# Nanobody replacements against an archaeal DNA/RNA-binding protein Alba-like domain-containing protein

Target sequence: MSTQQTTTTGGQERQETDYSKLDAVNVSFRRPAKWYMYVVKRVLKEKPTTVIKARPSAAAQTIRVAEALKRLGYLEITNYSTTTVSDSRGLDRFLVINVSRTKDFNKLYDAREDERKKMLESEVKK

Starting nanobody binder, numbered sequentially: QVQLVETGGGLVQAGGSLRLSCAASGNISNIEFMGWFRQAPGKQRELVAAIFDDGHPIYADSVKGRFTISRDNTKGSVYLQMNSLKPEDTAVYYCAAATLLSGGSRKAYWGRGTQVTVSS

Predicted structure:
Amino acid sequence: MSTQQTTTTGGQERQETDYSKLDAVNVSFRRPAKWYMYVVKRVLKEKPTTVIKARPSAAAQTIRVAEALKRLGYLEITNYSTTTVSDSRGLDRFLVINVSRTKDFNKLYDAREDERKKMLESEVKK
Amino acid sequence: QVQLVETGGGLVQAGGSLRLSCAASGNISNIEFMGWFRQAPGKQRELVAAIFDDGHPIYADSVKGRFTISRDNTKGSVYLQMNSLKPEDTAVYYCAAATLLSGGSRKAYWGRGTQVTVSS
Repeated sequence: MSTQQTTTTGGQERQETDYSKLDAVNVSFRRPAKWYMYVVKRVLKEKPTTVIKARPSAAAQTIRVAEALKRLGYLEITNYSTTTVSDSRGLDRFLVINVSRTKDFNKLYDAREDERKKMLESEVKK
Repeated sequence: QVQLVETGGGLVQAGGSLRLSCAASGNISNIEFMGWFRQAPGKQRELVAAIFDDGHPIYADSVKGRFTISRDNTKGSVYLQMNSLKPEDTAVYYCAAATLLSGGSRKAYWGRGTQVTVSS
């Protein structure tokens, strides 16, 4: 029986993640795109750049995540590439998207947080 | 309709921990956020923590760093891990959820609350 090996697994209750220690955001089909969009933003809050990567089965989802964040102004895509990794089970291929946060990143991030906090506080008054 | 049931409240000494759970049932497909609000006697109900359908948590300043919210989207459940509890955390804790309606308005649902008492 396989044991949990990563910090970003689908279906597992997430407690608290130290986003400063993630070297990549691994995207799969287990979570919706918006969940991965949040993880990328959290990593970019700690680091000016990061890598978004996926196996070929999740490549379309990974592109959607990166392009949506670019369209919203959070990041720029600096490179698309593929890598091949050899292990005991053969060759693994990954789509790799290198991204950097924009100069407006913190402004946009904080504005979204303020919007959500205000909305939650308005629900108390109802 | 969405029904919310809180569990996990109780009495704990200062410095201790509690874990609250909230289970949602009914028409839960369009829940935008779930969260926890609390009300101490003589005070207004206040936000404690909420988690949105993208996994983004929002915390009140008074609990940041001590409380952690999490969500199991497959079960419609939300959890609040409360560490380093203080007497000031004593309150009735209410689970809340909001669904988006057609037309963009929100419908909020509230649980009956669970008492948390932190003794010094």

All structures and binding outcomes here were computed, and none was tested by experiment.

## Trial 1: F52W+I58Y

Once F52W+I58Y was introduced, predicted binding became far weaker than for the starting design, which remained the reference. In the binder's CDR2, F52 had rested against target R116, M119 and L120, and I58 against target E113, R116, K117 and L120. The variant could not be placed reliably. The larger side chains may have crowded this helical surface, but neither replacement was tested alone.

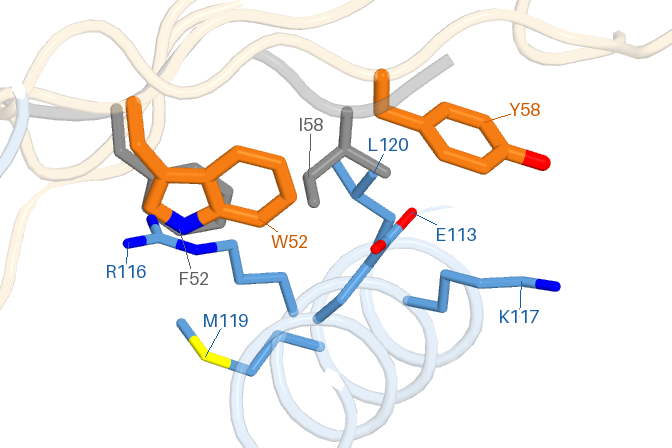
F52W+I58Y beside target E113, R116, K117, M119 and L120, with old side chains gray, new ones orange and target residues blue. Here and below, any dashes link polar atoms that lie close in one sampled model; the text goes by what most predictions agree on, which may be fewer bonds.

## Trial 2: R106L+A108H

R106L+A108H was expected to weaken the complex greatly and was dropped. In the binder's CDR3, R106 had lain against target M119, while A108 only grazed target E123. No dependable binding position emerged for the variant. Removing a positive charge or adding bulk near the target's glutamate could each have contributed.

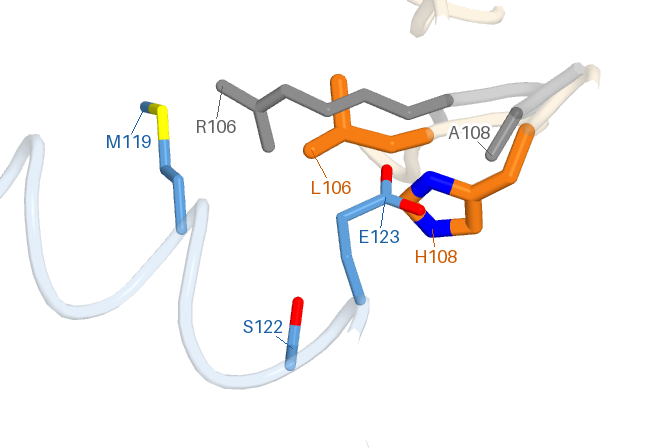
R106L+A108H with target M119, S122 and E123.

## Trial 3: H56S+A108T

The prediction for H56S+A108T was that binding went up, and this variant became the reference. In CDR2, binder H56 had contacted target Y38 and E113 and hydrogen-bonded to target E113 and R116. The smaller S56 kept the Y38 contact and the bond to R116. In CDR3, T108 supplied a hydroxyl that alanine lacked and formed a hydrogen bond to target E123.

Binder R106 also gained a salt bridge to that glutamate, while binder P57 lost contact with target Y38. Better polar pairing around target E123 plausibly helped, though neither replacement could be credited separately.

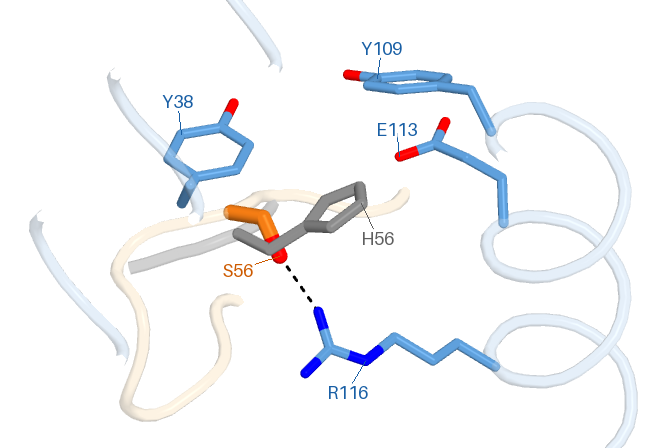
H56S with target Y38, Y109, E113 and R116.

## Trial 4: F52M+S56M

With F52M+S56M introduced, the nanobody was predicted to bind about as tightly as the reference, which was retained. In CDR2, M52 kept the phenylalanine's contacts with target R116 and L120 but lost M119. M56 gave up the serine's hydrogen bond to target R116 and lay along target Y38, Y109 and E113. The flexible methionines may both have been tolerated, or a gain may have offset a loss.

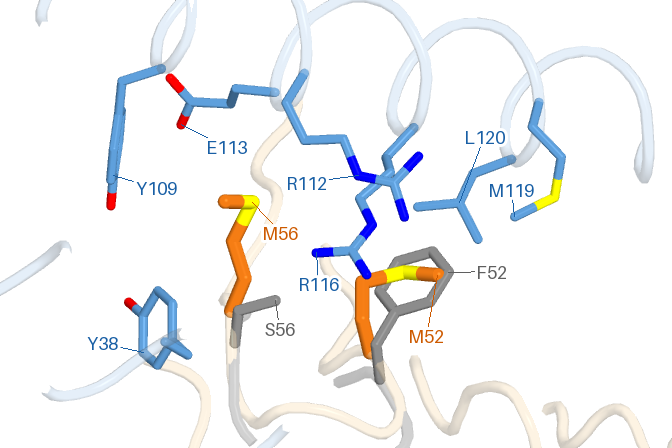
F52M+S56M with target Y38, Y109, E113, R116, M119 and L120.

## Trial 5: D54G+G55R

D54G+G55R was expected to leave the complex much weaker and was not kept. In CDR2, binder D54 had formed a salt bridge with target R116 and touched target K34 and Y38, while G55 had scarcely reached target W35 and Y38. The variant had no reliable placement. Removing an acid and adding arginine beside the target's basic residues probably made a poor charge match, although the two effects were not separated.

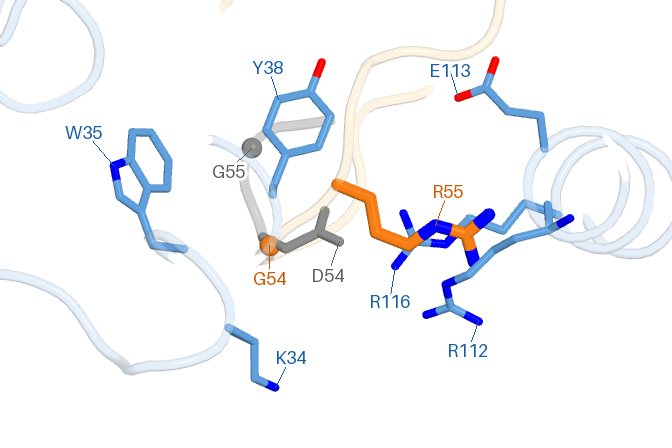
D54G+G55R laid onto the reference pose, near target K34, W35, Y38 and R116.

## Trial 6: R106L

The computed call for R106L was that binding fell sharply, so the reference stood. This CDR3 arginine had contacted target M119 and formed a salt bridge with target E123, despite the nearby positive charge of target K126. With leucine, the binder could not be positioned with confidence. A shorter, purely hydrophobic side chain apparently could not stand in for arginine's reach and charge, which may also have mattered in trial 2.

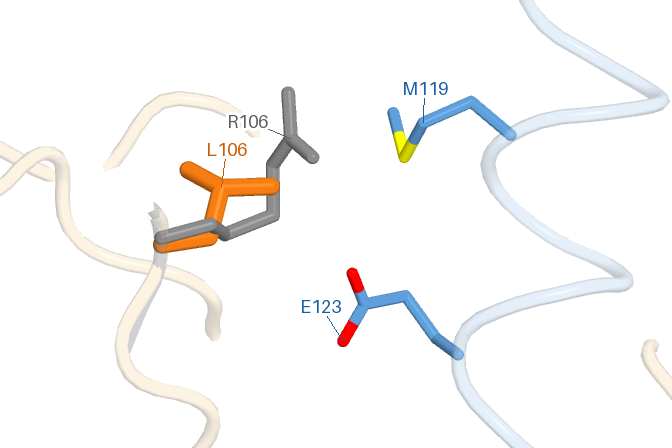
R106L laid onto the reference pose, near target M119 and E123.

## Trial 7: D53L

Once D53L was introduced, the nanobody became a far weaker binder in the prediction, and the replacement was discarded. In CDR2, D53 had sat against target K34 and formed a salt bridge with it. L53 made no consistent contact with the target. Leucine has a similar branched shape but no charge, which suggested that pairing with the lysine was this position's main contribution.

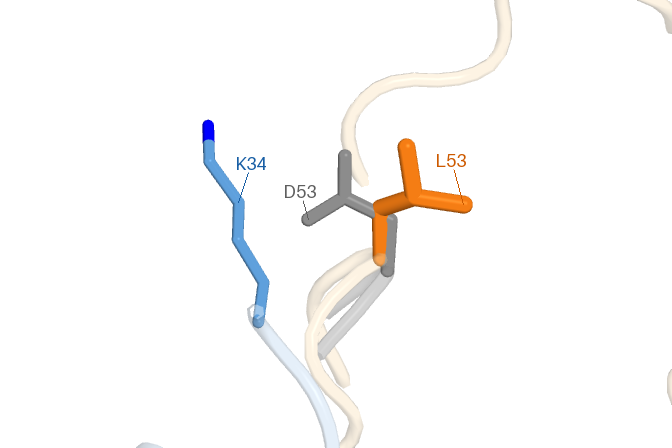
D53L with target K34.

## Trial 8: D53N+T108G

D53N+T108G was expected to weaken the complex severely, and the reference was unchanged. In CDR2, neutral N53 lost the salt bridge to target K34 and found no stable partner. In CDR3, G108 lost the hydrogen bond to target E123 and only brushed that residue.

The binder shifted, gaining contacts such as its E32 with target M119 but losing others, including the salt bridge from framework D61 to target K117. The result fitted a need for charge at binder position 53, though removing the threonine could also have contributed.

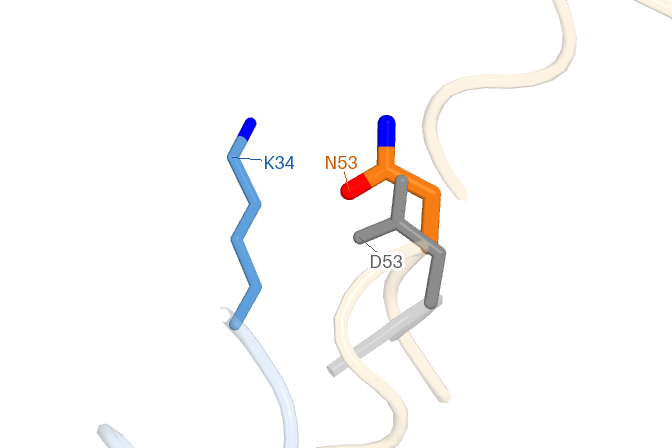
D53N with target K34.

## Trial 9: F33V

For F33V, the call was a steep drop in predicted binding, and phenylalanine was kept. In CDR1, F33 had spanned target M119 and L120, whereas V33 reached only L120. Binder I58 also lost target E113, and a new hydrogen bond from framework D72 to the backbone of target Q12 did not compensate. Valine was probably too small to cover this hydrophobic patch.

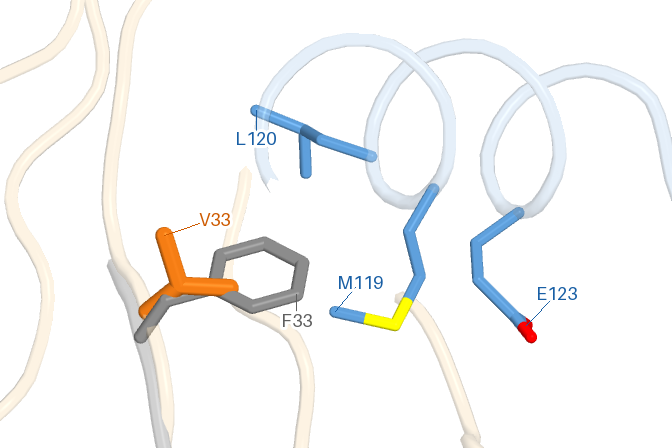
F33V with target M119, L120 and E123.

## Trial 10: D53F+D54Y

After D53F+D54Y was introduced, modelled binding became much weaker, and the pair was rejected. The CDR2 salt bridges to target K34 and R116 both disappeared. Binder F53 only skimmed target W35, while Y54 settled against target P32, K34 and W35. Binder S56 gained a hydrogen bond to target R42 but lost target Y38. Aromatic contact at these positions seemed a poor exchange for charge pairing.

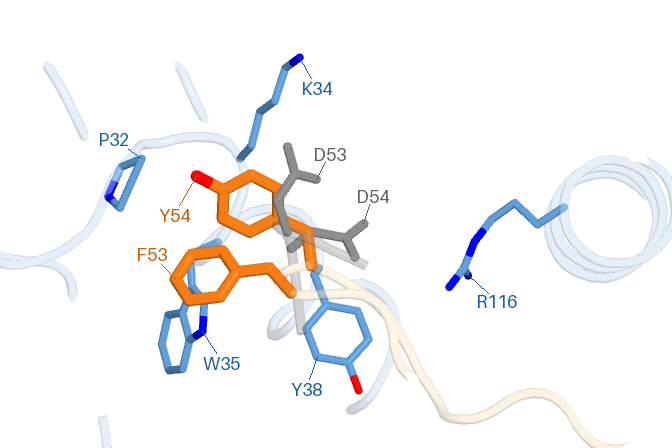
D53F+D54Y with target P32, K34, W35, Y38 and R116.

## Trial 11: F52L

F52L was expected to weaken the complex and was not carried forward. The CDR2 phenylalanine had covered target R116, M119 and L120, but leucine retained only R116. Binder I58 lost target E113, while binder F33 gained target E123. Methionine at position 52 had still reached target L120 in the roughly neutral pair of trial 4, so reach to that residue may have mattered more than aromatic character.

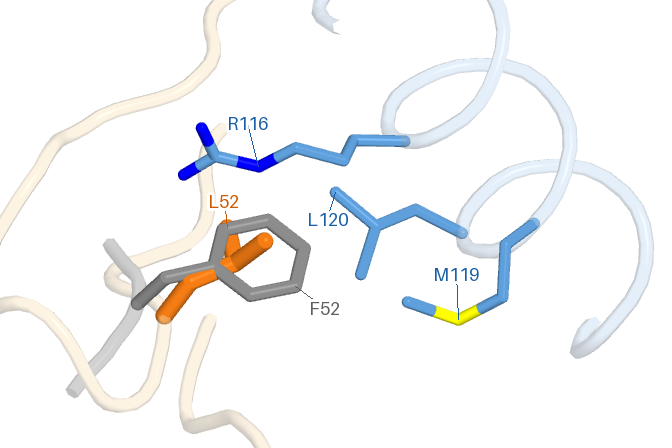
F52L with target R116, M119 and L120.

## Trial 12: G55F

The call for G55F was that predicted binding rose, and it joined H56S+A108T in the new reference. Where the CDR2 glycine had hardly touched target W35 and Y38, phenylalanine nestled against target P32, K34, W35 and Y38. The ring probably helped by covering a largely unused surface of aromatic and aliphatic groups.

The pose shifted as well. Framework N73 gained a hydrogen bond to the backbone of target R30, and binder S56 and P57 gained close contact with target R116 and Y38, respectively. In exchange, binder F37, R45 and D54 lost their respective contacts with target L120, V124 and K34.

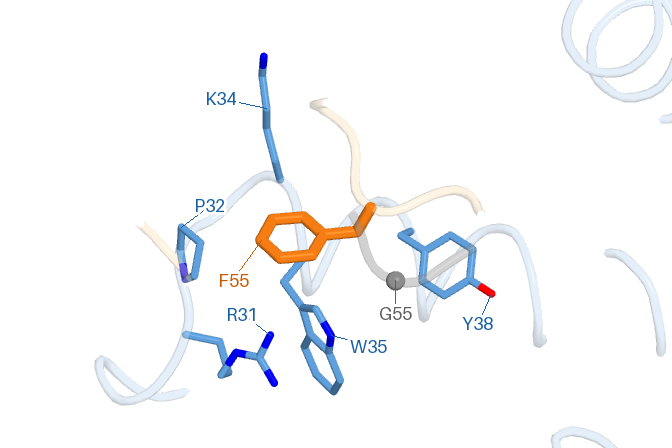
G55F with target R31, P32, K34, W35 and Y38.

## Trial 13: D54W+I58K

Once D54W+I58K was introduced, the nanobody was predicted to bind far less tightly, so the reference stayed. In CDR2, D54 had paired with target R116, and I58 had lain against target E113, R116, K117 and L120. No trustworthy arrangement was found for the variant. Tryptophan removed a complementary charge, and lysine brought a positive one toward target R116 and K117; either could have disrupted the site.

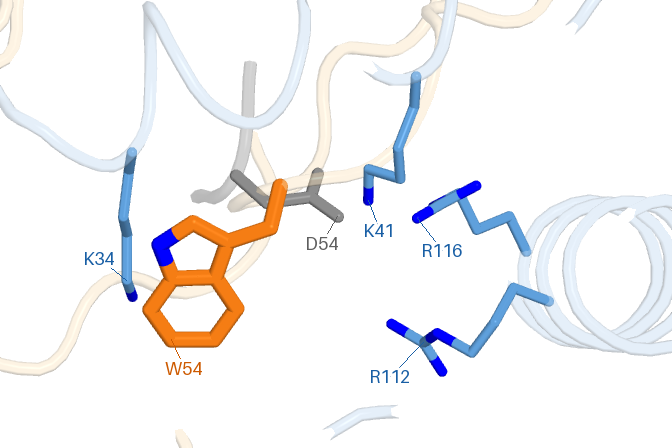
D54W laid onto the reference pose, near target K34, K41, R112 and R116.

## Trial 14: D53G+R106M

D53G+R106M was expected to give a far weaker complex and was set aside. In CDR2, G53 lost the salt bridge to target K34 and had no lasting contact. The binder adopted a different pose, with CDR3 M106 against target A60 and R64, whereas the arginine had met target M119. The decline agreed with the single replacements in trials 6 and 7, and suggested that the original residues helped hold the binder in place.

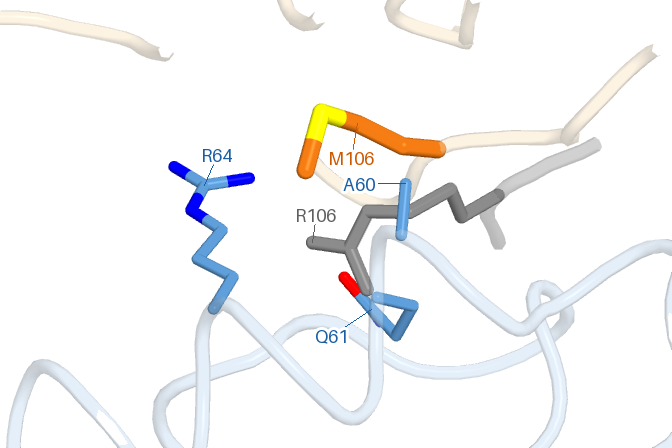
R106M near target A60, Q61 and R64, with the reference binder laid onto the new pose.

## Trial 15: F55L

For F55L, the computed verdict was that binding dropped steeply, and F55 was retained. Of target P32, K34, W35 and Y38, which the CDR2 ring had touched, leucine reached only W35. Framework N73 also lost its hydrogen bonds to target R31 and the backbone of R30. New contacts from binder D54 to target K34 and binder W110 to target E123 did not make up for this. The site appeared to favor a broad, flat ring over hydrophobicity alone.

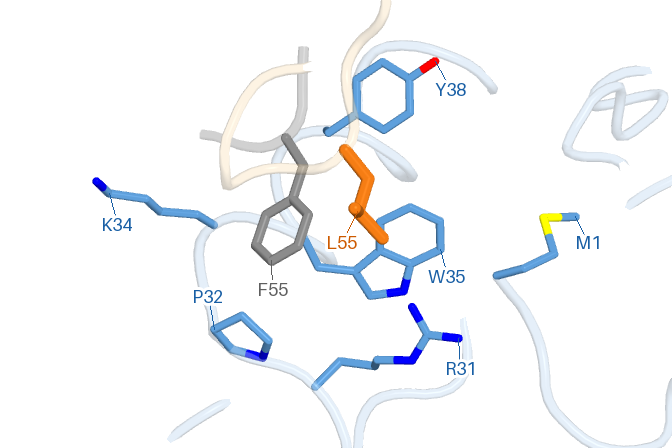
F55L with target R31, P32, K34, W35 and Y38.

## Trial 16: F52S+F55Y

With F52S+F55Y in place, predicted binding became much weaker, and the reference held. In CDR2, S52 lost target M119 and L120 and only grazed R116. Y55 kept target K34, W35 and Y38 but lost P32, and binder N73 again lost its hydrogen bonds to target R30 and R31. Trial 11 made the loss of hydrophobic contact at binder position 52 a plausible cause, but the effect of tyrosine alone remained unknown.

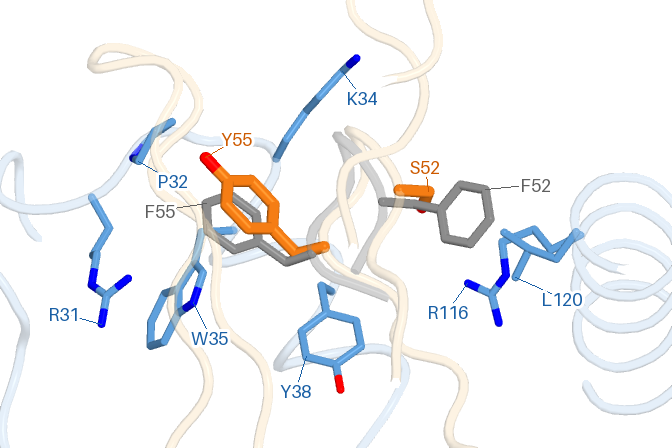
F52S+F55Y with target P32, K34, W35, Y38, R116 and L120.

## Final design and what the predictions favored

The best design was H56S+A108T+G55F, which was predicted to bind far better than the start, with a confidently modelled interface.

Final sequence: QVQLVETGGGLVQAGGSLRLSCAASGNISNIEFMGWFRQAPGKQRELVAAIFDDFSPIYADSVKGRFTISRDNTKGSVYLQMNSLKPEDTAVYYCAAATLLSGGSRKTYWGRGTQVTVSS

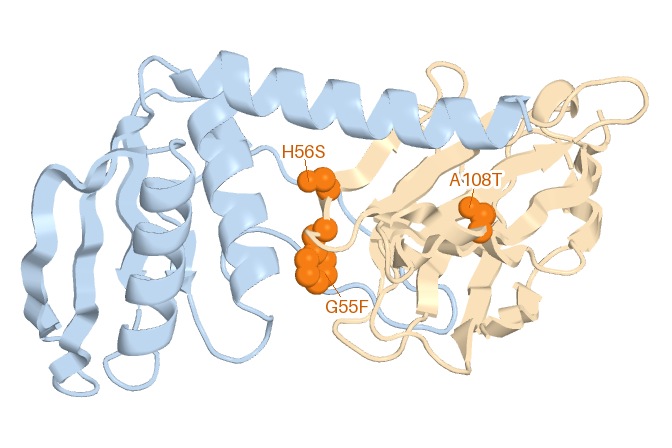
The whole final complex, with the target pale blue, the binder pale orange and the side chains from H56S+A108T+G55F as orange spheres.

The predictions favored substantial hydrophobic side chains against the target helix bearing M119 and L120, supplied by binder F33, F52 and I58 with framework L47 alongside. They also favored phenylalanine at binder position 55, against target P32, K34, W35 and Y38. Beside these patches, the preferred pairings were binder D53 with target K34 and binder D54 with target R116. Binder R106 was worth keeping beside target M119, although its salt bridge was absent from the final model. The small hydroxyl-bearing binder residues S56 and T108, favored as a pair, hydrogen-bonded to target R116 and E123, respectively.

In the binder, the predictions argued against swapping the rings at 33, 52 or 55 for shorter branched side chains, and against removing the charge at 53 or 106. Replacing D54, or putting tyrosine or lysine at 58, also looked best avoided, though those changes were tried only alongside others.